Client: The target is the MD-2-related lipid-recognition protein from Phycitinae: MDPRLYVFLAAITAASAFNAAFESCSEKCTVSEVRIEPCKSLKYCLFRLGSNASISFDFTPNFSATELETAIYSDEHHAKLTSIGNNGIVNACLHTPCPLEPGRQQTFNFTLYIGKKLPPAKYQFRWQVWNKNNEEEFCCLKTNIKLKK

The starting design is a minibinder: SNDEFLDNDEEEVEDLMEWAKGYLTPEEAAAYKAEYERLKKSGDKKALRKFKEDLLAEMFKRAQ

Backbone model:
């Protein structure tokens, strides 16, 4: 039996998603796990200007919603990160099942392009998903991100 | 060592100034570099952090 063939047959194990440290920032929605790629360590994730980054997080809302929106903010720089991928506010029902049901855990998935016009710096990204029809109903988490050229 | 990521204002300023060459005149870049080198020699960590923050704010304004 060819040893190289044996190695190919054994290579089916999926790598675990990298869990990211995060800070909760919503009272009407529990975020339980955050997975980011690429990520440098448990304390921060490193993104390159001009590359994509992906987030996946699990959440449990305490509210119903048929329409959801999402955006990414940098509060310390008073910036909406609109140059990352699109026009800043996105239909979140494209990235997690709608409608939301109170108490039902589900997953949000999003890939963003890191715009080359973002200055290299340390950021705390605030990832927010909200009920379009009642913006006080939202899920929120903050992650430490370093941007490098 | 690479673990200075969490608290390394010098590395952050150097990365930012290299990127900022696309938004600064040669005269402006030289002025920022001279002030950075002066602050580095001084050892005044508060002043270096303020320099970093001021440069970053200016770059946000120009990159709009």
């Amino acid at each position: 039996m060819d040893p190289r063939l044996y190695v190919f047959l054994a290579a089916i194990t999926a790598a675990s998603a990298f869990n990211a440290a995060f800070e909760s920032c919503s009272e009407k929605c529990t975020v339980s796990e955050v997975r980011i790629e690429p990520c440098k360590s448990l304390k921060y994730c490193l993104f390159r200007l001009g590359s994509n980054a992906s987030i996946s997080f699990d959440f449990t809302p305490n509210f119903s919603a048929t329409e959801l929106e999402t955006a990414i903010y940098s509060d310390e720089h008073h910036a909406k990160l609109t140059s990352i991928g699109n026009n800043g506010i996105v239909n979140a029902c494209l990235h997690t099942p709608c409608p939301l049901e109170p108490g039902r855990q589900q997953t949000f998935n999003f890939t963003l392009y890191i715009g080359k016009k973002l200055p290299p710096a340390k950021y705390q990204f605030r990832w927010q998903v909200w009920n379009k029809n009642n913006e006080e109903e939202f899920c929120c988490l903050k992650t430490n991100i370093k941007l490098k050229k | 060592s690479n673990d200075e990521f969490l608290d390394n204002d010098e590395e952050e300023v150097e990365d930012l100034m290299e990127w900022a060459k696309g938004y600064l005149t040669p005269e402006e870049a030289a002025a920022y570099k001279a002030e950075y080198e002066r602050l580095k020699k001084s050892g005044d960590k508060k002043a270096l952090r303020k320099f970093k923050e001021d440069l970053l704010a200016e770059m946000f304004k120009r990159a709009q």

Consultant: Every structure and outcome here is a computed prediction, with no binding measured in the lab.

Client: The first candidate is E12→Q in helix 1, where the binder's glutamate forms a salt bridge with target K122. How does it fare?

Consultant: It scores far below the starting design. Glutamine still lies against K122, but the bridge is gone, so the negative charge probably matters.

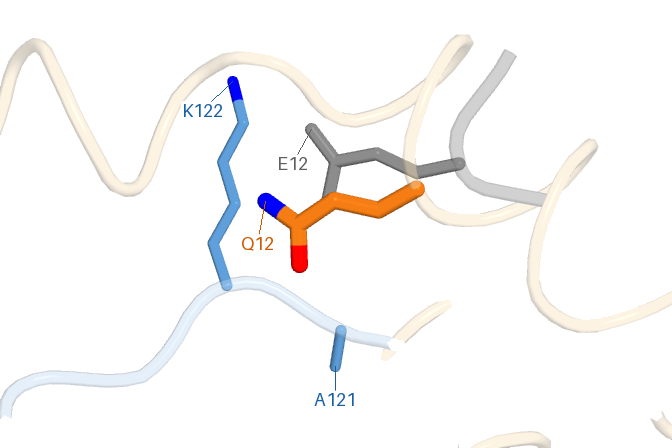
E12→Q beside target A121 and K122, with the old side chain gray, the new one orange and target residues blue. Dashes in these pictures mark polar contacts in a single prediction; the text follows the consensus of the predictions, so the two can differ.

Client: What about M59→V in helix 3? The methionine rests on target P119.

Consultant: That scores below the start. Valine also reaches P119, so the contacts leave the drop unexplained, though valine generally suits helices less well.

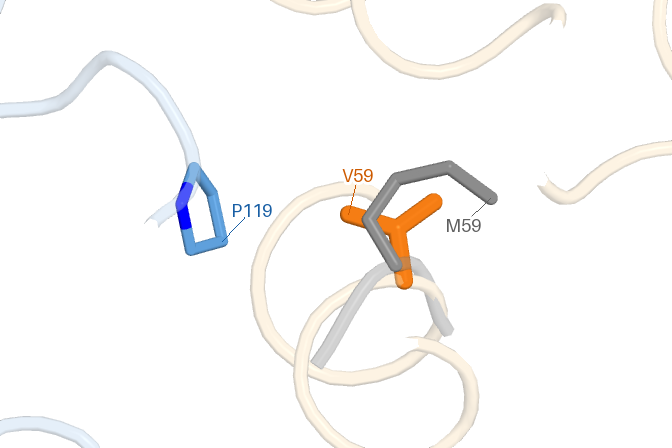
M59→V with target P119.

Client: Suppose L6→F, Y23→K and A63→S come together. Loop residue L6 hydrogen-bonds to target K122 through the backbone, Y23 grazes target K116 and K117, and A63 sits against K117.

Consultant: The trio scores below the start. F6 only brushes K122, K23 has no stable contact, and S63 hardly meets K117. Any of these losses could be responsible.

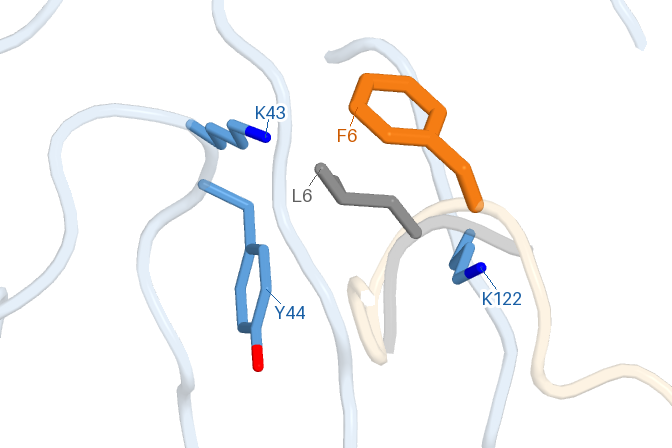
L6→F with target K43, Y44 and K122.

Client: And F60→Y in helix 3? That ring lies against target H77, P119 and Y123.

Consultant: It scores below the start, which remains the working design. Tyrosine trades H77 for target A79 and hydrogen-bonds to Y123. Its hydroxyl may fit this largely nonpolar patch poorly despite that bond.

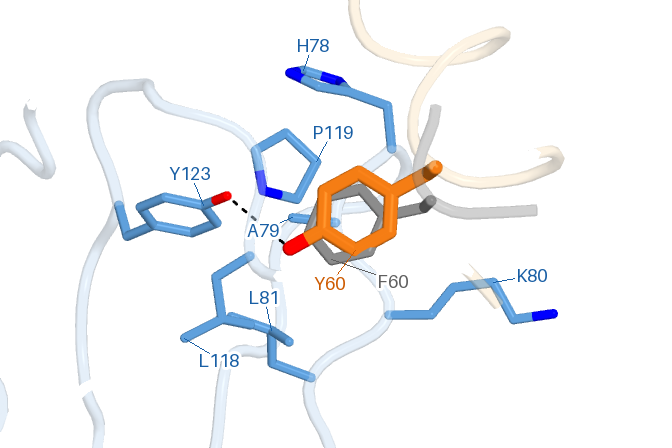
F60→Y with target A79, L81, P119 and Y123.

Client: Take N8→Q, E12→D and L56→I. Loop residue N8 has no lasting contact, E12 pairs with target K122, and L56 meets target H77, P119 and A121.

Consultant: This candidate scores above the start and becomes the working design. D12 bridges to both K122 and target K146, I56 keeps the same neighbors, and Q8 makes no lasting contact in this model. The added charge pairing may help, but no mutation is isolated.

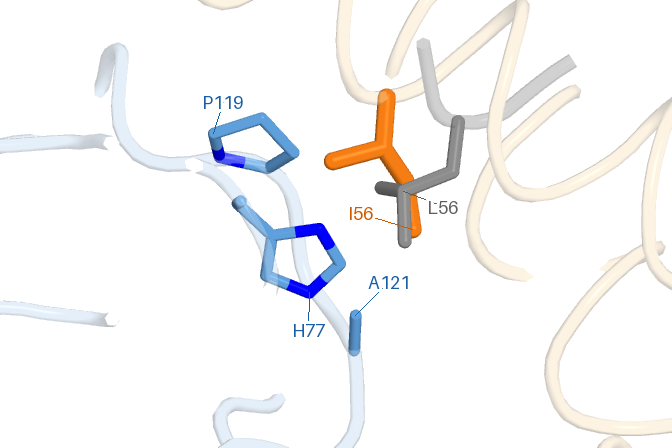
L56→I with target H77, P119 and A121.

Client: What happens with N2→L, L6→F and R49→F? N2 skims target Q124 and N144, L6 now leans on target Y123, and R49 in helix 3 has no regular partner.

Consultant: It scores about level with the working design, so nothing is kept. F6 spreads across target K122, Y123 and Q124, L2 stays marginal, and F49 finds no partner. Broader contact brings no net gain here.

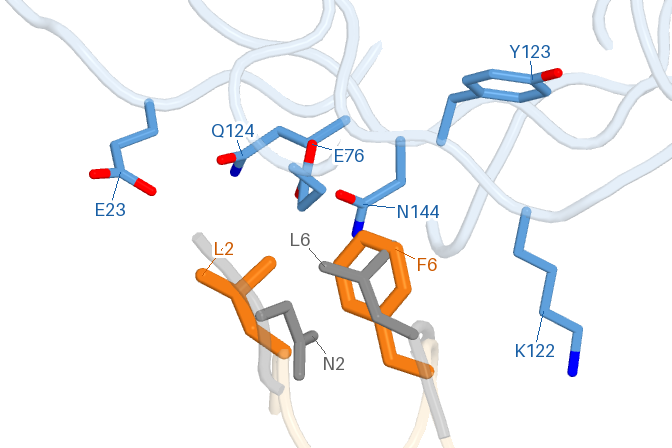
L6→F and N2→L with target K122, Y123, Q124 and N144.

Client: How about N2→D alone, at that light loop contact with target Q124 and N144?

Consultant: The result scores below the working design. D2 has no steady contact, and binder F5 loses target Y44, K122 and N144. Extra charge may unsettle this already acidic loop.

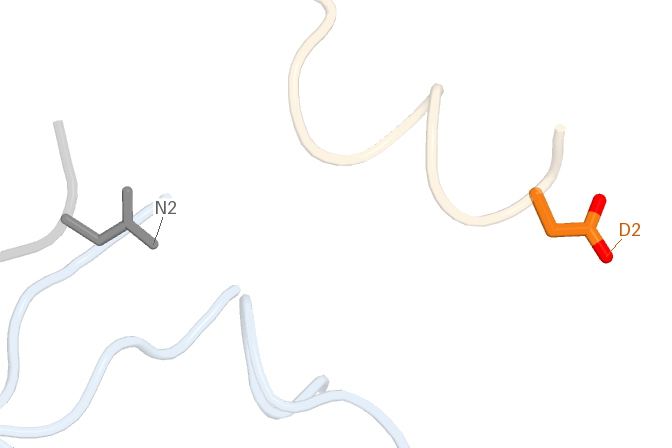
N2→D, with the old binder laid onto the new pose and no target residue near enough to draw.

Client: Consider F60→L. The phenylalanine now touches target H77, A79, L81, I84, L118, P119 and Y123.

Consultant: Leucine scores above the working design and is carried forward. It touches only H77 and P119, but binder I56 gains Y123, M59 regains P119, and L6 reaches target Q124. A smaller nonpolar side chain may let its neighbors settle closer.

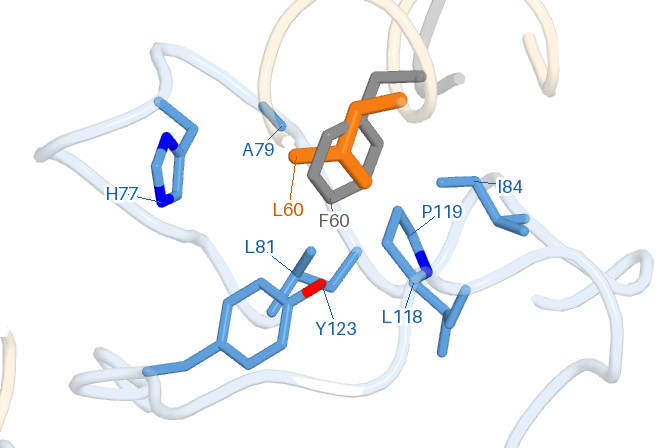
F60→L with target H77, A79, L81, I84, L118, P119 and Y123.

Client: What of N2→Q, Y23→W and M59→L? N2 grazes target Q124 and N144, Y23 in helix 1 meets target K117, and M59 covers target P119.

Consultant: Together they score far below the working design. W23 and L59 keep those partners, but Q2 has none, and binder L6 loses target E76, Y123 and Q124. That loop shift may be the cost, though its cause is unclear.

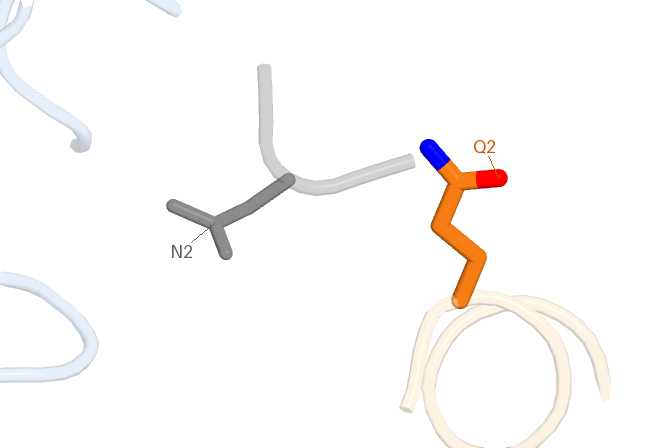
N2→Q, with the old binder laid onto the new pose and no target residue within drawing range.

Client: In helix 3, E53 only brushes target H77. What does E53→L do?

Consultant: It scores far below the working design. Leucine brushes H77 too, but binder D12 loses its bridge to target K146, and Q8 loses the contact with target A121 and hydrogen bond to K122's backbone that it has in the working design. Local contacts don't explain these distant losses.

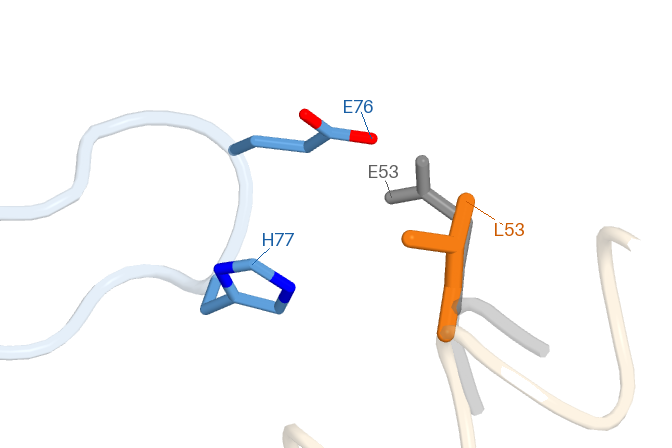
E53→L with target E76 and H77.

Client: And Q8→N, L60→K and A63→E? Q8 holds target A121 and K122, L60 meets target H77 and P119, and A63 lies against target I84 and K117.

Consultant: This one scores far below the working design. The binder cannot be placed reliably, so its contacts are unknown. Charges at two formerly nonpolar contacts are a plausible cause, but shortening Q8 could contribute.

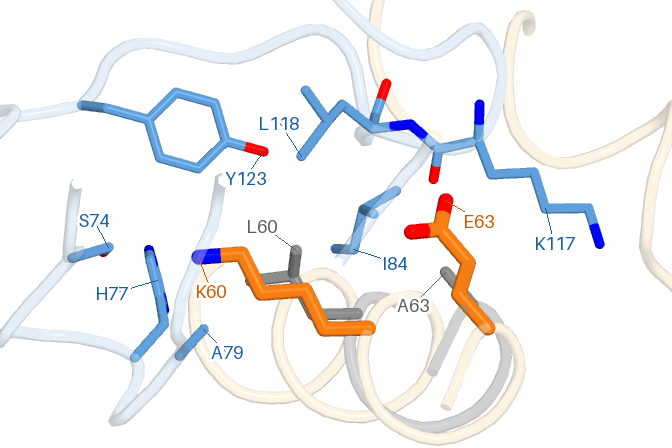
L60→K and A63→E, laid onto the earlier design's pose, with target H77, I84, K117 and Y123.

Client: L16 in helix 1 sits against target P119 and P120. How does L16→Y compare?

Consultant: Tyrosine scores far below the working design. It touches the same prolines, so the contacts give no explanation; the ring may be too bulky there.

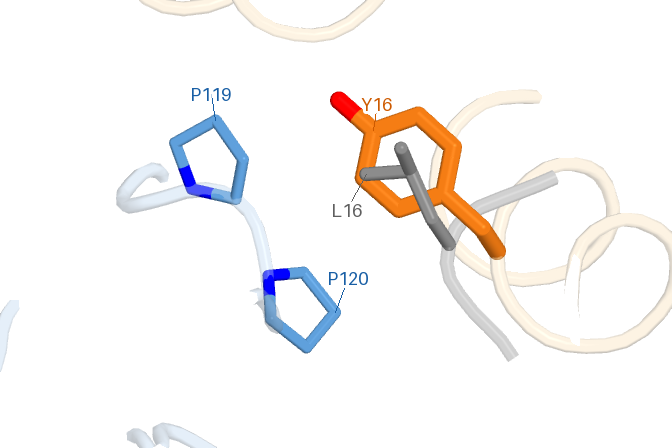
L16→Y with target P119 and P120.

Client: Now N2→D, E53→K and I56→L. N2 skims target Q124 and N144, E53 skims target H77, and I56 meets H77, A121 and Y123.

Consultant: The combination scores far below the working design. D2 and K53 lack stable contacts, and L56 swaps Y123 for target P119. Binder F5 and L6 also lose contacts. N2→D was unfavorable alone, so it may share the blame.

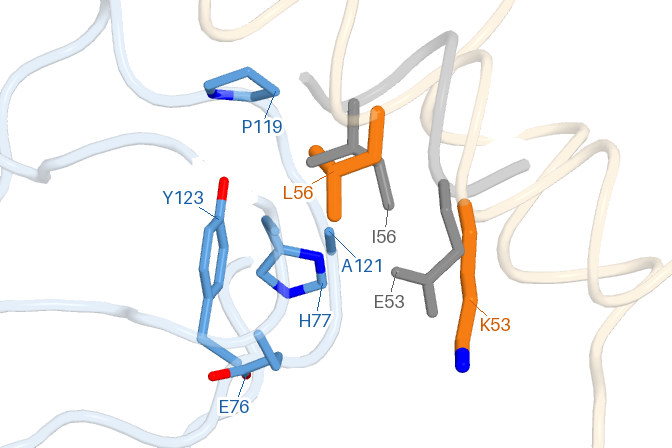
I56→L and E53→K with target E76, H77, P119, A121 and Y123.

Client: What about E53→D, I56→W and L60→F, all in helix 3? Each old residue touches target H77, E53 only faintly; I56 also meets target A121 and Y123, and L60 meets P119.

Consultant: They score far below the working design. D53 hydrogen-bonds to target H78 and W56 to Y123, while both rings reach target L81 and P119. All three leave H77, and binder L6 loses Y123. The larger rings may push the binder out of position.

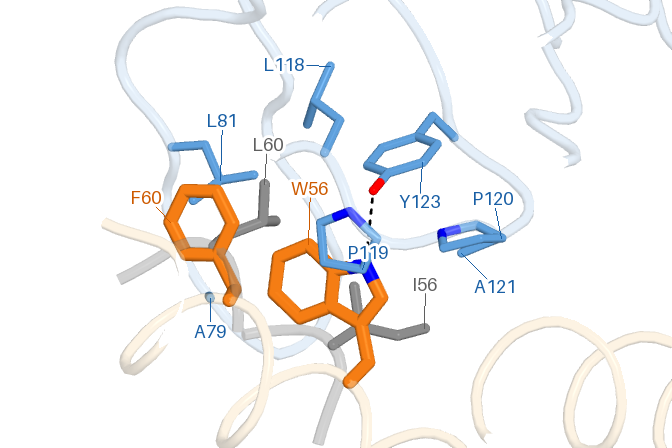
I56→W and L60→F with target A79, L81, P119 and Y123.

Client: Take F5→L, L6→V and D9→Q in the loop. F5 contacts target Y44, K122, N144 and I145; L6 contacts target E76, Y123 and Q124; D9 grazes K122.

Consultant: That candidate scores below the working design. None of the replacements keeps a steady contact, and binder Q8 lets go of target A121 and K122. Smaller side chains may fail to anchor the loop, though the lost charge could also matter.

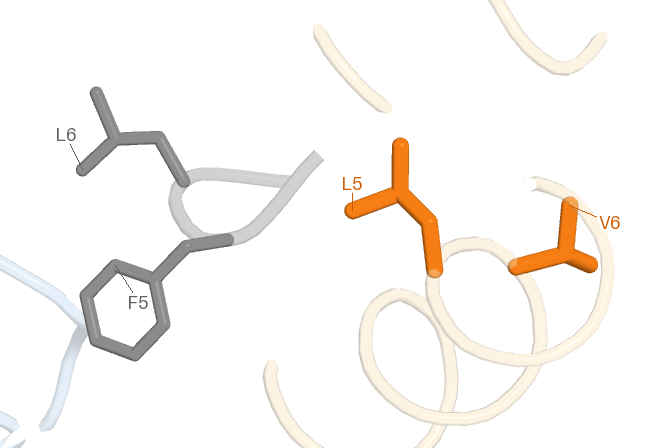
F5→L and L6→V, with the old binder laid onto the new pose and no target residue close enough to show.

Client: And E53→R, again replacing that faint contact with target H77?

Consultant: Arginine scores above the working design and is kept. R53 lies against target E76, binder R49 forms a salt bridge with E76, and A57 gains H77, although A63 and Q64 lose target I84. Arginine's reach and charge may suit this acidic spot. Removing the acid is evidently insufficient, given leucine's result, and lysine found no partner in its combination.

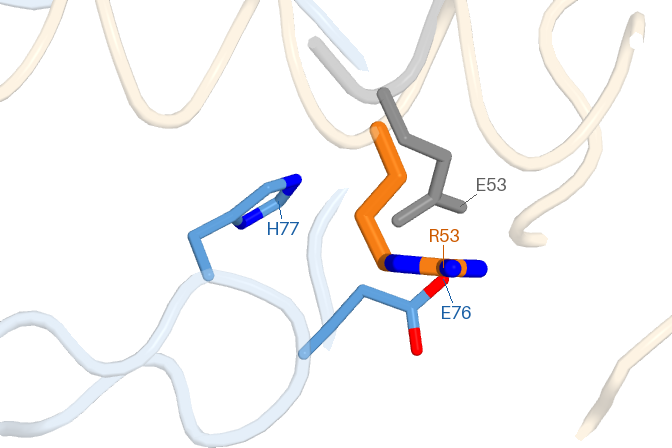
E53→R with target E76 and H77.

Client: Which design is best overall?

Consultant: The one carrying N8→Q, E12→D, E53→R, L56→I and F60→L. It scores far above the start, with a confidently predicted interface: SNDEFLDQDEEDVEDLMEWAKGYLTPEEAAAYKAEYERLKKSGDKKALRKFKRDLIAEMLKRAQ

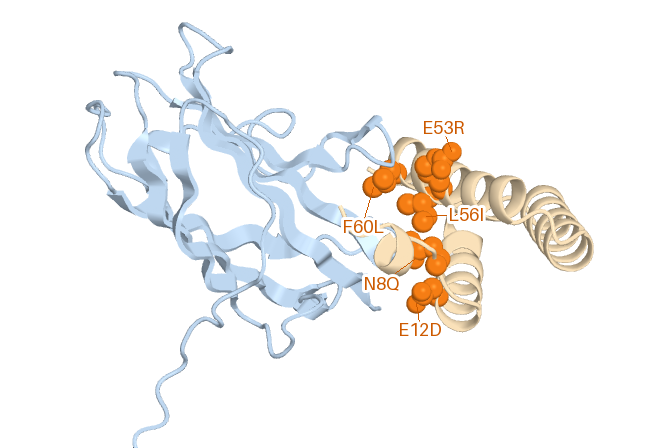
The final complex, with the target pale blue, the binder pale orange and side chains that differ from the start as orange spheres.

Client: So what does this target want from a binder?

Consultant: The predictions favor an acid at binder position 12, facing target K122 and K146, and arginine at 53, which joins R49 at target E76. Between these charged sites, they favor moderately sized nonpolar residues, L16, I56, M59 and L60, against target H77 and the stretch from P119 to Y123. Binder W19, never varied, covers target K117 through P120. In the binder's loop, F5 and L6 supply hydrophobic anchors, while Q8 hydrogen-bonds to the backbone of target K122.

The predictions disfavor neutralizing position 12, aspartate at 2, aromatic rings at 16 or 60, valine at 59 and leucine at 53. Combined mutations also argue, less firmly, against shrinking the loop anchors or placing charges at 60 and 63. Extra contacts alone are a poor guide, so check whether the rest of the interface stays in place.